# Side-chain swaps in a nanobody against the bacterial RNase P protein

The starting design was a 126-residue nanobody (VHH) that sat against its target almost entirely through CDR3. The target was the protein component of bacterial ribonuclease P. All structures here were predicted, and every effect on binding was computed from those models rather than measured.

Target sequence: MKKAYRVKSDKDFQAIFTEGRSVANRKFVVYSLEKDQSHYRVGLSVGKRLGNAVVRNAIKRKLRHVLMELGPYLGTQDFVVIARKGVEELDYSTMKKNLVHVLKLAKLYQEGSIREKEI

Starting design: EVQLVESGGGLVQPGGSLRLSCAASGRSLSSSSMAWFRQAPGQEREFVAGISSSGGTTLYADSVRGRFTNSRDNSKNTLYLQMNSLRAEDTAVYYCAAVDEDASYVFKHEAMVDYWGQGTLVTVSS

Predicted structure:
Amino acid sequence: MKKAYRVKSDKDFQAIFTEGRSVANRKFVVYSLEKDQSHYRVGLSVGKRLGNAVVRNAIKRKLRHVLMELGPYLGTQDFVVIARKGVEELDYSTMKKNLVHVLKLAKLYQEGSIREKEI
Amino acid sequence: EVQLVESGGGLVQPGGSLRLSCAASGRSLSSSSMAWFRQAPGQEREFVAGISSSGGTTLYADSVRGRFTNSRDNSKNTLYLQMNSLRAEDTAVYYCAAVDEDASYVFKHEAMVDYWGQGTLVTVSS
């Protein structure tokens, strides 16, 4: 995932938690904040309760790949994806289903591709 | 292993004050964000107050803003909650929480929590 699509600074994380909205499902919590920008930015929170560093890095890598695949359906918000207990057990397909579900709840995900709607 | 132990709960009249402490042991949490959550009977656990690793940034739930003060003393590995102007609706078990990440931002959601204390009961009643 390109660095431009990542929420990286602590100031940007803080703004999302201070001013943003949250929604959740059983596997994820999503905080989101409207921004005047051309594309989304995403931050990941994968805590030590989910495993050691090797396990957590594997979860983050899988999440980034899923989010890159979902990119055409996402808006222009900043958001943080917080992994809940049980995410460490998910395969790619199940992780993607749970991400799509929570992103729809957060109103960050268009049911059709954004590019298709722009025609 | 990090352990968090809350103290300072008790029975207090409306309008009264209490000060809660959360002593951390096992290792230093000086680089970690910490928070207080509470759970009233029959309710979900809710965010009360959060504080950055340095203590320089705080967030408060709207219901406690202006009445509660969150602070920390990293030399003592301890988190504090000063509760003033207490109301009946503040009655709950209060939990100390910490995130085991190097972060200067304040967290709000319990799903980010790596360590929980056992809780201390605060009862506000006439």
């Amino acid at each position: 995932m390109k660095k431009a699509y990542r929420v990286k600074s602590d100031k940007d994380f803080q703004a999302i938690f201070t001013e943003g909205r949250s929604v959740a499902n059983r596997k994820f919590v999503v905080y989101s904040l409207e921004k005047d920008q051309s594309h989304y930015r995403v931050g990941l929170s994968v805590g030590k309760r989910l495993g050691n560093a090797v396990v957590r890095n594997a979860i983050k890598r899988k999440l980034r790949h899923v989010l890159m695949e979902l990119g055409p359906y996402l808006g222009t918000q900043d958001f943080v994806v917080i992994a809940r207990k049980g995410v460490e057990e998910l395969d790619y397909s199940t992780m993607k289903k749970n991400l799509v579900h929570v992103l729809k709840l957060a109103k960050l995900y268009q049911e059709g591709s954004i590019r298709e709607k722009e025609i | 292993e990090v352990q968090l132990v809350e103290s300072g709960g008790g029975l207090v009249q409306p309008g009264g004050s209490l000060r809660l402490s959360c002593a951390a042991s096992g290792r230093s949490l000086s680089s970690s964000s910490m928070a207080w959550f509470r759970q009233a009977p029959g309710q979900e656990r809710e965010f009360v107050a959060g504080i950055s690793s340095s203590g320089g940034t705080t967030l408060y739930a709207d219901s406690v803003r202006g009445r509660f003060t969150n602070s920390r003393d990293n030399s003592k590995n301890t988190l504090y909650l000063q509760m003033n102007s207490l109301r009946a609706e503040d009655t709950a078990v209060y939990y100390c929480a910490a995130v085991d990440e190097d972060a200067s931002y304040v967290f709000k959601h319990e799903a980010m929590v790596d360590y929980w204390g056992q809780g201390t009961l605060v009862t506000v009643s006439s």

Residues are numbered sequentially along each chain, not by an antibody scheme. The binder's S104, Y105 and V106 lay along a target helix bearing D10, F13, Q14 and F17, while L59 of CDR2 rested on T18 of that helix. Binder H109 met the target's strand residues V29 and Y31, and binder M112 spanned target F17 and I82. At a basic patch formed by target K48 and R49, the binder's D100 and D114 made salt bridges and its A111 added a backbone hydrogen bond. R27 of CDR1 sat near the like charge of target K48.

Each variant was built on, and compared with, the working design, meaning the best design up to that point.

## 1. V106I and H109S

Swapping V106I and H109S together in CDR3 left predicted binding about the same. Isoleucine kept valine's packing and backbone hydrogen bond with target Q14. Histidine had lain against target V29 and Y31, whereas the smaller serine reached only Y31. The V29 contact may be dispensable, although the swaps could have offset each other. Neither was carried forward.

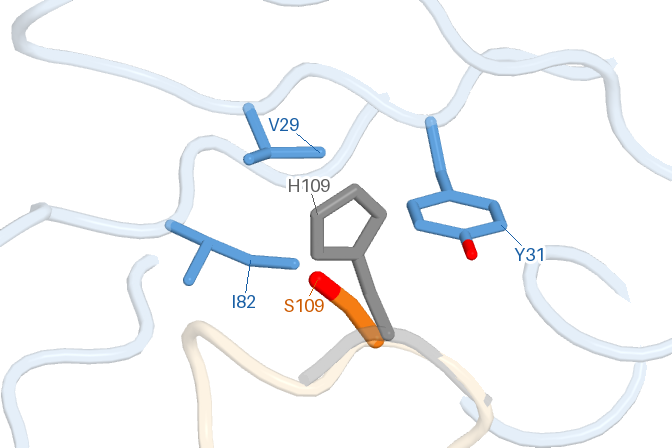
The H109S swap near target V29, Y31 and I82, with the old side chain in gray, the new one in orange and target residues in blue. These views use one predicted model apiece and draw its polar contacts as dashes; a bond that most other predictions lack is treated as absent in the text.

## 2. D114R

With D114R in CDR3, predicted binding was far weaker. The aspartate had nestled against target G47 and K48, hydrogen-bonded to the backbone of K48 and R49, and formed a salt bridge with R49. Arginine merely leaned on R49, and its positive charge probably suited this basic patch poorly. New contacts appeared with target Y31 and R84, but binder D100 lost its salt bridge and S104 its backbone hydrogen bond.

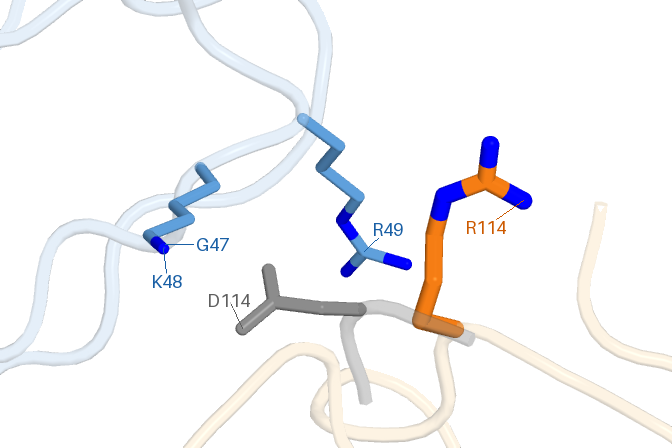
D114R beside target G47, K48 and R49.

## 3. V113T and D114N

The variant carrying V113T and D114N was much less likely to bind, by the model. Binder V113 had only grazed target R49, while D114 had paired with its charge. The variant could not be placed reliably, so its contacts are unknown. Asparagine has roughly aspartate's shape but no charge, making the missing salt bridge a plausible cause, though the threonine may have contributed.

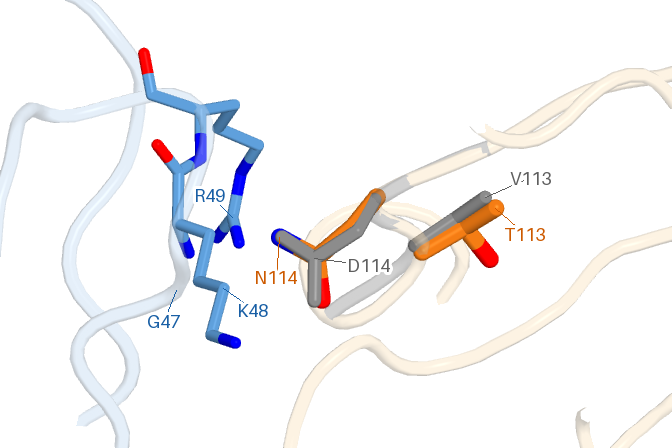
D114N and V113T near target G47, K48 and R49, with the variant laid onto the earlier design's pose.

## 4. K108A

K108A, also in CDR3, gave a poorer predicted binder. The lysine had made glancing contact with target F17, T18 and Y31, and alanine kept only a light touch on Y31. Lysine has a long hydrocarbon stem beneath its charge, which may have given this largely aromatic surface some cover that a methyl group could not.

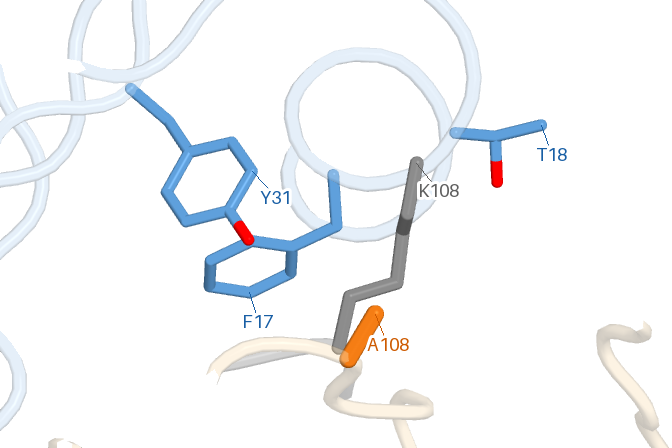
K108A with target F17, T18 and Y31.

## 5. M112T

The M112T variant underperformed badly in silico. Methionine had stretched between target F17 on the helix and I82 on a strand, but threonine held only I82. A short, branched, partly polar side chain probably filled this hydrophobic space poorly. Binder H109 gained a backbone hydrogen bond to target Y31, and D114 shifted its packing from target G47 to R49, while binder D100 lost its salt bridge and S104 its backbone hydrogen bond.

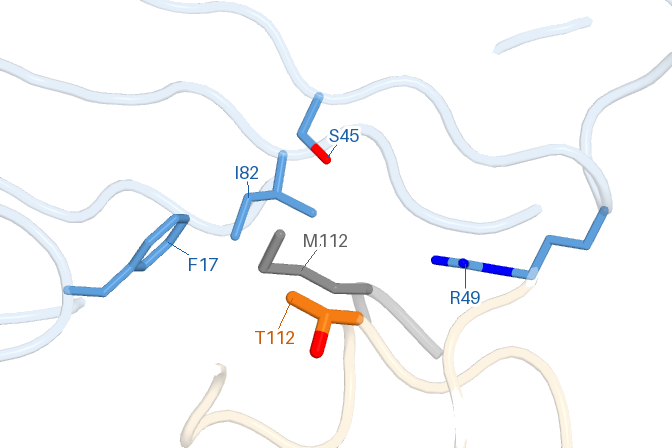
M112T among target F17, S45, R49 and I82.

## 6. Y105A and M112L

Combining Y105A with M112L was expected to give a far weaker binder. The tyrosine had lain across target D10, F13, Q14 and F17, and the methionine against F17 and I82. No dependable binding arrangement emerged for the variant. Alanine removes the ring and leucine has less reach than methionine, so either could have undermined the packing around target F17.

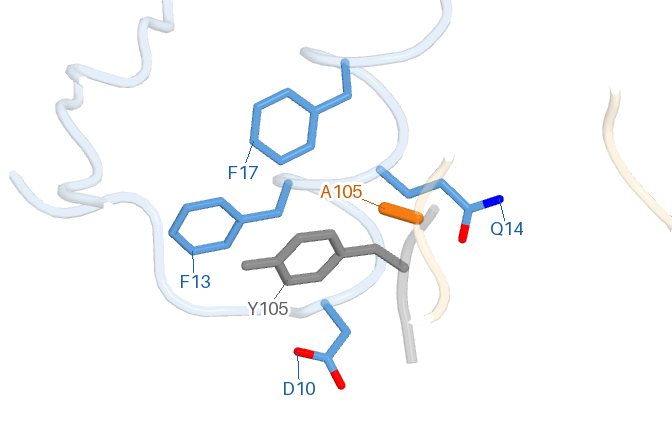
Y105A facing target D10, F13, Q14 and F17.

## 7. Y105F and A111K

Predicted binding was much weaker with Y105F and A111K, and the model could not settle on a placement. Phenylalanine removed the hydroxyl from the ring that had covered the target helix. Lysine added bulk and positive charge where alanine had made a backbone hydrogen bond to target R49. Repulsion from that arginine is plausible, but the pair does not show which swap was responsible.

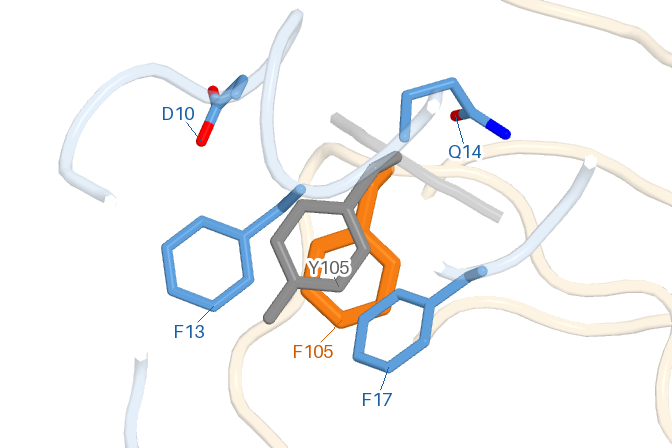
Y105F alongside target D10, F13, Q14 and F17.

## 8. D102N

The CDR3 swap D102N produced a better predicted binder, which became the working design. Neither aspartate nor asparagine made lasting contact with the target, and the only change elsewhere was that binder D114 no longer rested against target G47. The contacts do not explain the gain. Removing the charge might have influenced the shape of the loop.

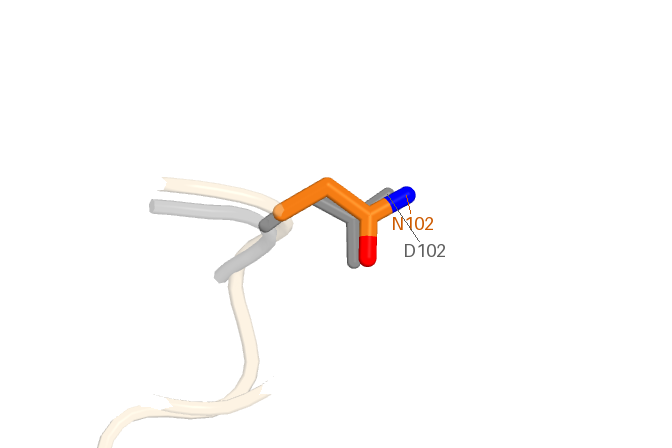
D102N, with no target residue close enough to be drawn.

## 9. S104M

On the new working design, S104M made predicted binding far weaker. Serine had hydrogen-bonded to target D10 through both backbone and side chain. Methionine only skimmed target Q14, and the neighbouring binder residue Y105 lost its packing against Q14. A small hydroxyl is a natural partner for a carboxylate, and the long nonpolar replacement probably could neither bond nor sit as close.

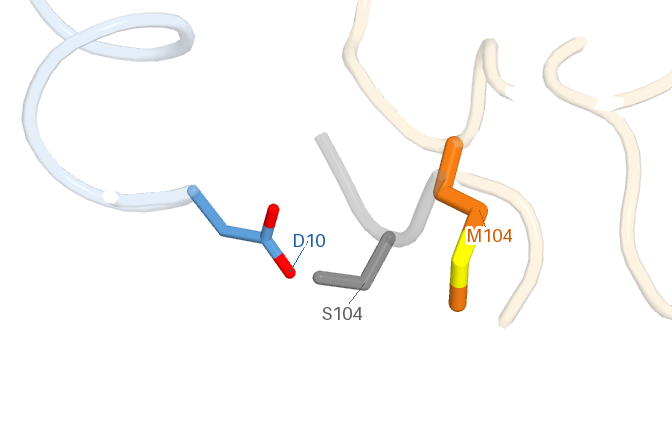
S104M next to target D10.

## 10. V106I and D114K

V106I with D114K yielded a much poorer predicted binder. In the working design, V106 had held target Q14, and D114 had bonded to the backbone of target K48 and the charge of R49. The variant's position was too uncertain to read contacts from. Since V106I was tolerated alongside H109S, and arginine at 114 had fared badly alone, the charge reversal is the likelier cause.

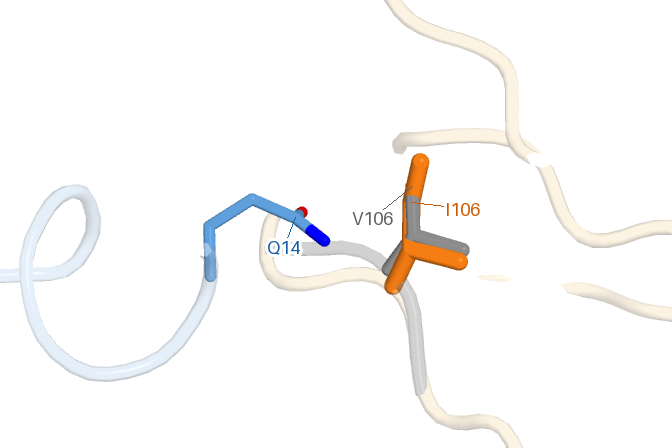
V106I beside target Q14, with the variant laid onto the earlier design's pose.

## 11. S104Y

By the model, S104Y left the nanobody far less likely to bind. Serine's hydrogen bonds to target D10 gave way to faint contact with D10 and Q14. Tyrosine also has a hydroxyl, but holds it at the far end of a large ring. Together with the methionine result, this suggests that the position needs a small polar side chain.

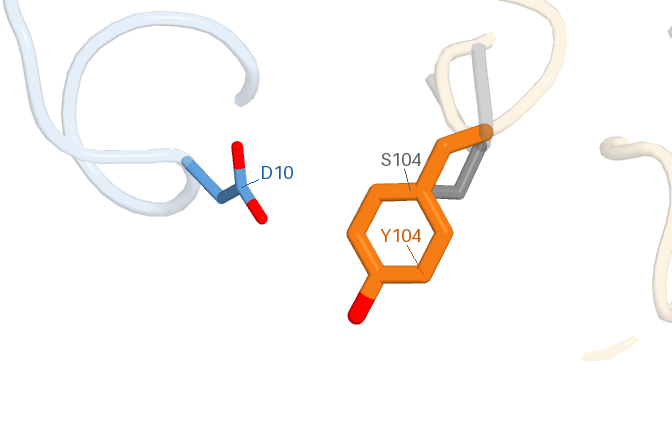
S104Y near target D10, with the old binder laid onto the new pose.

## 12. D114W

D114W underperformed the working design in silico by a wide margin. Tryptophan lay against target R49 and made a backbone hydrogen bond to it, but aspartate's salt bridge and its bond to the K48 backbone were gone. Binder D100 also let go of target K48, and S104 lost a hydrogen bond to target D10, although H109 gained one to target Y31. Aromatic bulk apparently could not replace a carboxylate here.

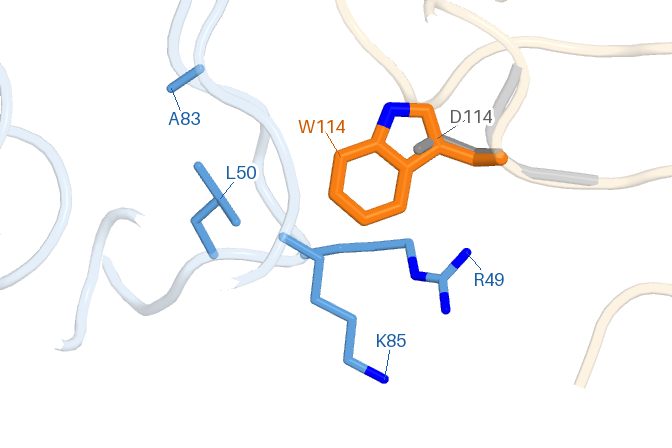
D114W with target R49, L50, A83 and K85, the old binder laid onto the new pose.

## 13. S104M and Y105F

The pairing of S104M and Y105F was expected to be a much weaker binder. The original serine and tyrosine had together gripped the target helix from D10 to F17, and the variant found no trustworthy placement. S104M had been very costly alone and could account for the result, leaving the value of the tyrosine hydroxyl unresolved.

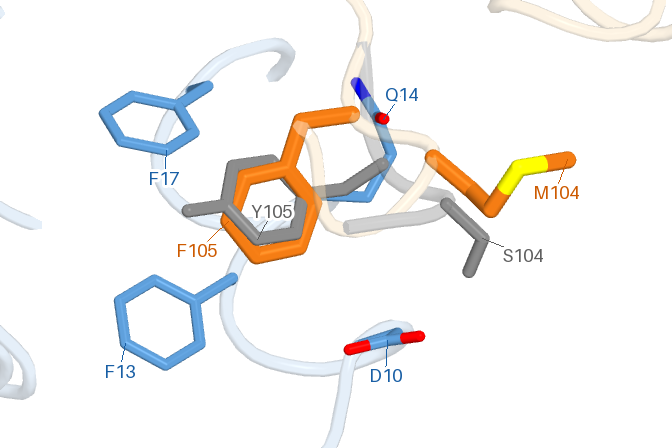
Y105F and S104M by target D10, F13, Q14 and F17.

## 14. L59F

In CDR2, L59F weakened predicted binding. Leucine and phenylalanine both rested against target T18, so the contacts offer no clear explanation. The larger, rigid ring may simply have fitted this part of the helix less comfortably.

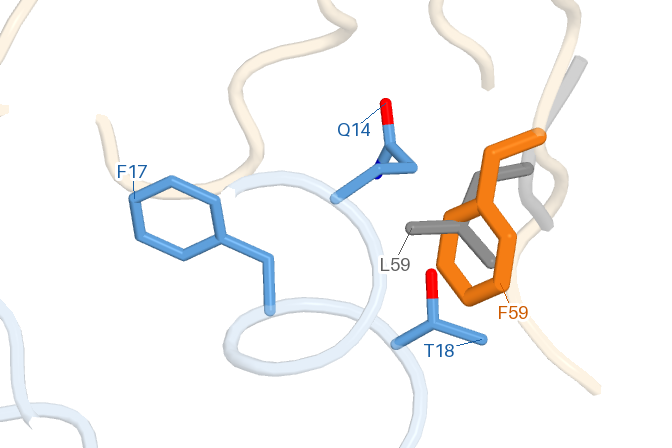
L59F near target Q14, F17 and T18.

## 15. A111P

A111P made for a far poorer predicted binder. Alanine had formed a backbone hydrogen bond with target R49, and the proline variant could not be positioned with confidence. Proline lacks an amide hydrogen and restricts backbone angles, so it may have distorted the stretch of CDR3 that also presents M112 and D114.

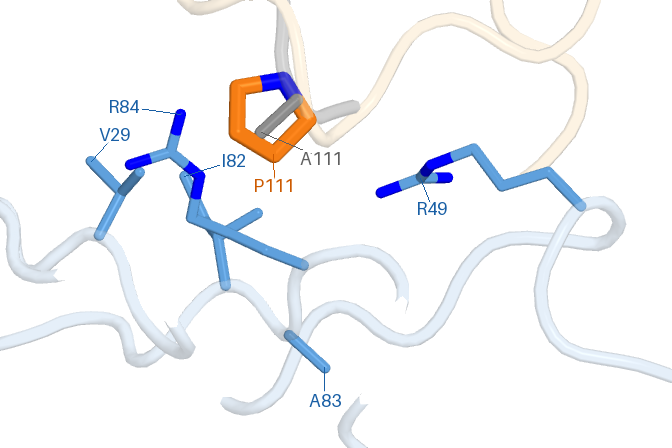
A111P among target V29, R49, I82, A83 and R84, with the variant laid onto the earlier design's pose.

## 16. Y105W

Predicted binding was much weaker after Y105W. Tryptophan covered target D10, F13, Q14 and F17 just as tyrosine had, and binder E101 even gained a salt bridge to target R56. These contacts do not account for the loss. The larger ring may have touched the same residues while matching their shape less well.

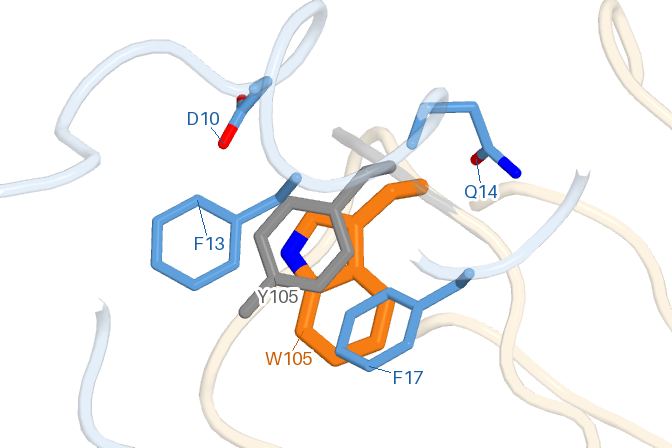
Y105W against target D10, F13, Q14 and F17.

## 17. E101D and K108L

The variant with E101D and K108L outperformed the working design in silico and replaced it. Glutamate had just brushed target V46, and the shorter aspartate had no consistent partner. Leucine traded lysine's loose contacts with target F17, T18 and Y31 for close packing against F17. Better hydrophobic contact would fit both this gain and the loss with alanine, but neither swap was tried alone, so the credit belongs to the pair.

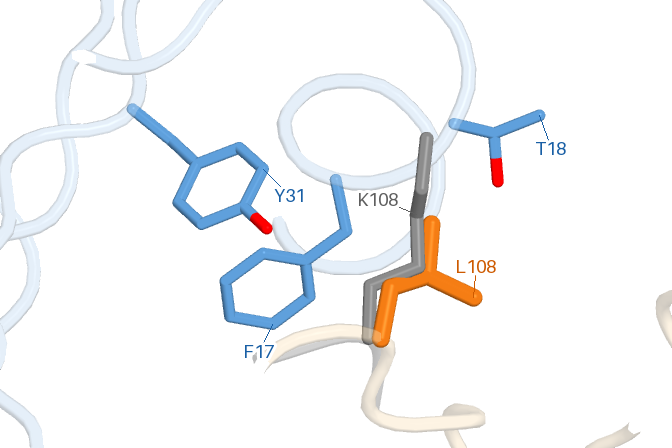
K108L beside target F17, T18 and Y31.

## The final design

The best design overall carried E101D, D102N and K108L, all in CDR3. It was a better predicted binder than the starting design, and its interface was modelled with moderate confidence.

Final sequence: EVQLVESGGGLVQPGGSLRLSCAASGRSLSSSSMAWFRQAPGQEREFVAGISSSGGTTLYADSVRGRFTNSRDNSKNTLYLQMNSLRAEDTAVYYCAAVDDNASYVFLHEAMVDYWGQGTLVTVSS

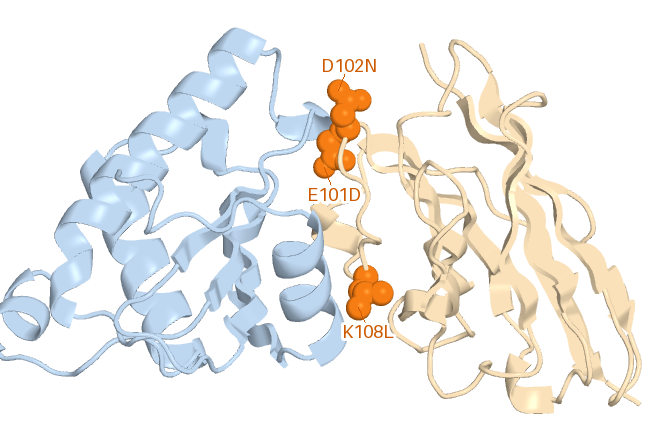
The whole final complex, with the target in pale blue, the binder in pale orange and the side chains that differ from the start as orange spheres.

## What this target wants from a binder

The predictions favor a CDR3 with polar anchors on either side of a hydrophobic centre. At the target's K48 and R49, they favor aspartate at binder position 114, accompanied by D100's salt bridge and A111's backbone hydrogen bond. At target D10, they favor a small hydrogen-bonding serine at position 104. In between, target F17 was best surrounded by tyrosine at 105, methionine at 112 and leucine at 108, the last tested only with aspartate at 101. Asparagine was preferred to aspartate at 102 despite making no steady contact, and positions 106 and 109 tolerated a joint change.

The models argue against positive charge or aromatic bulk at 114, large side chains at 104, proline at 111, and shortening to alanine at 108 or threonine at 112. They also disfavor tryptophan at 105 and phenylalanine at 59, where larger side chains reached the same target residues yet gave weaker predicted binding.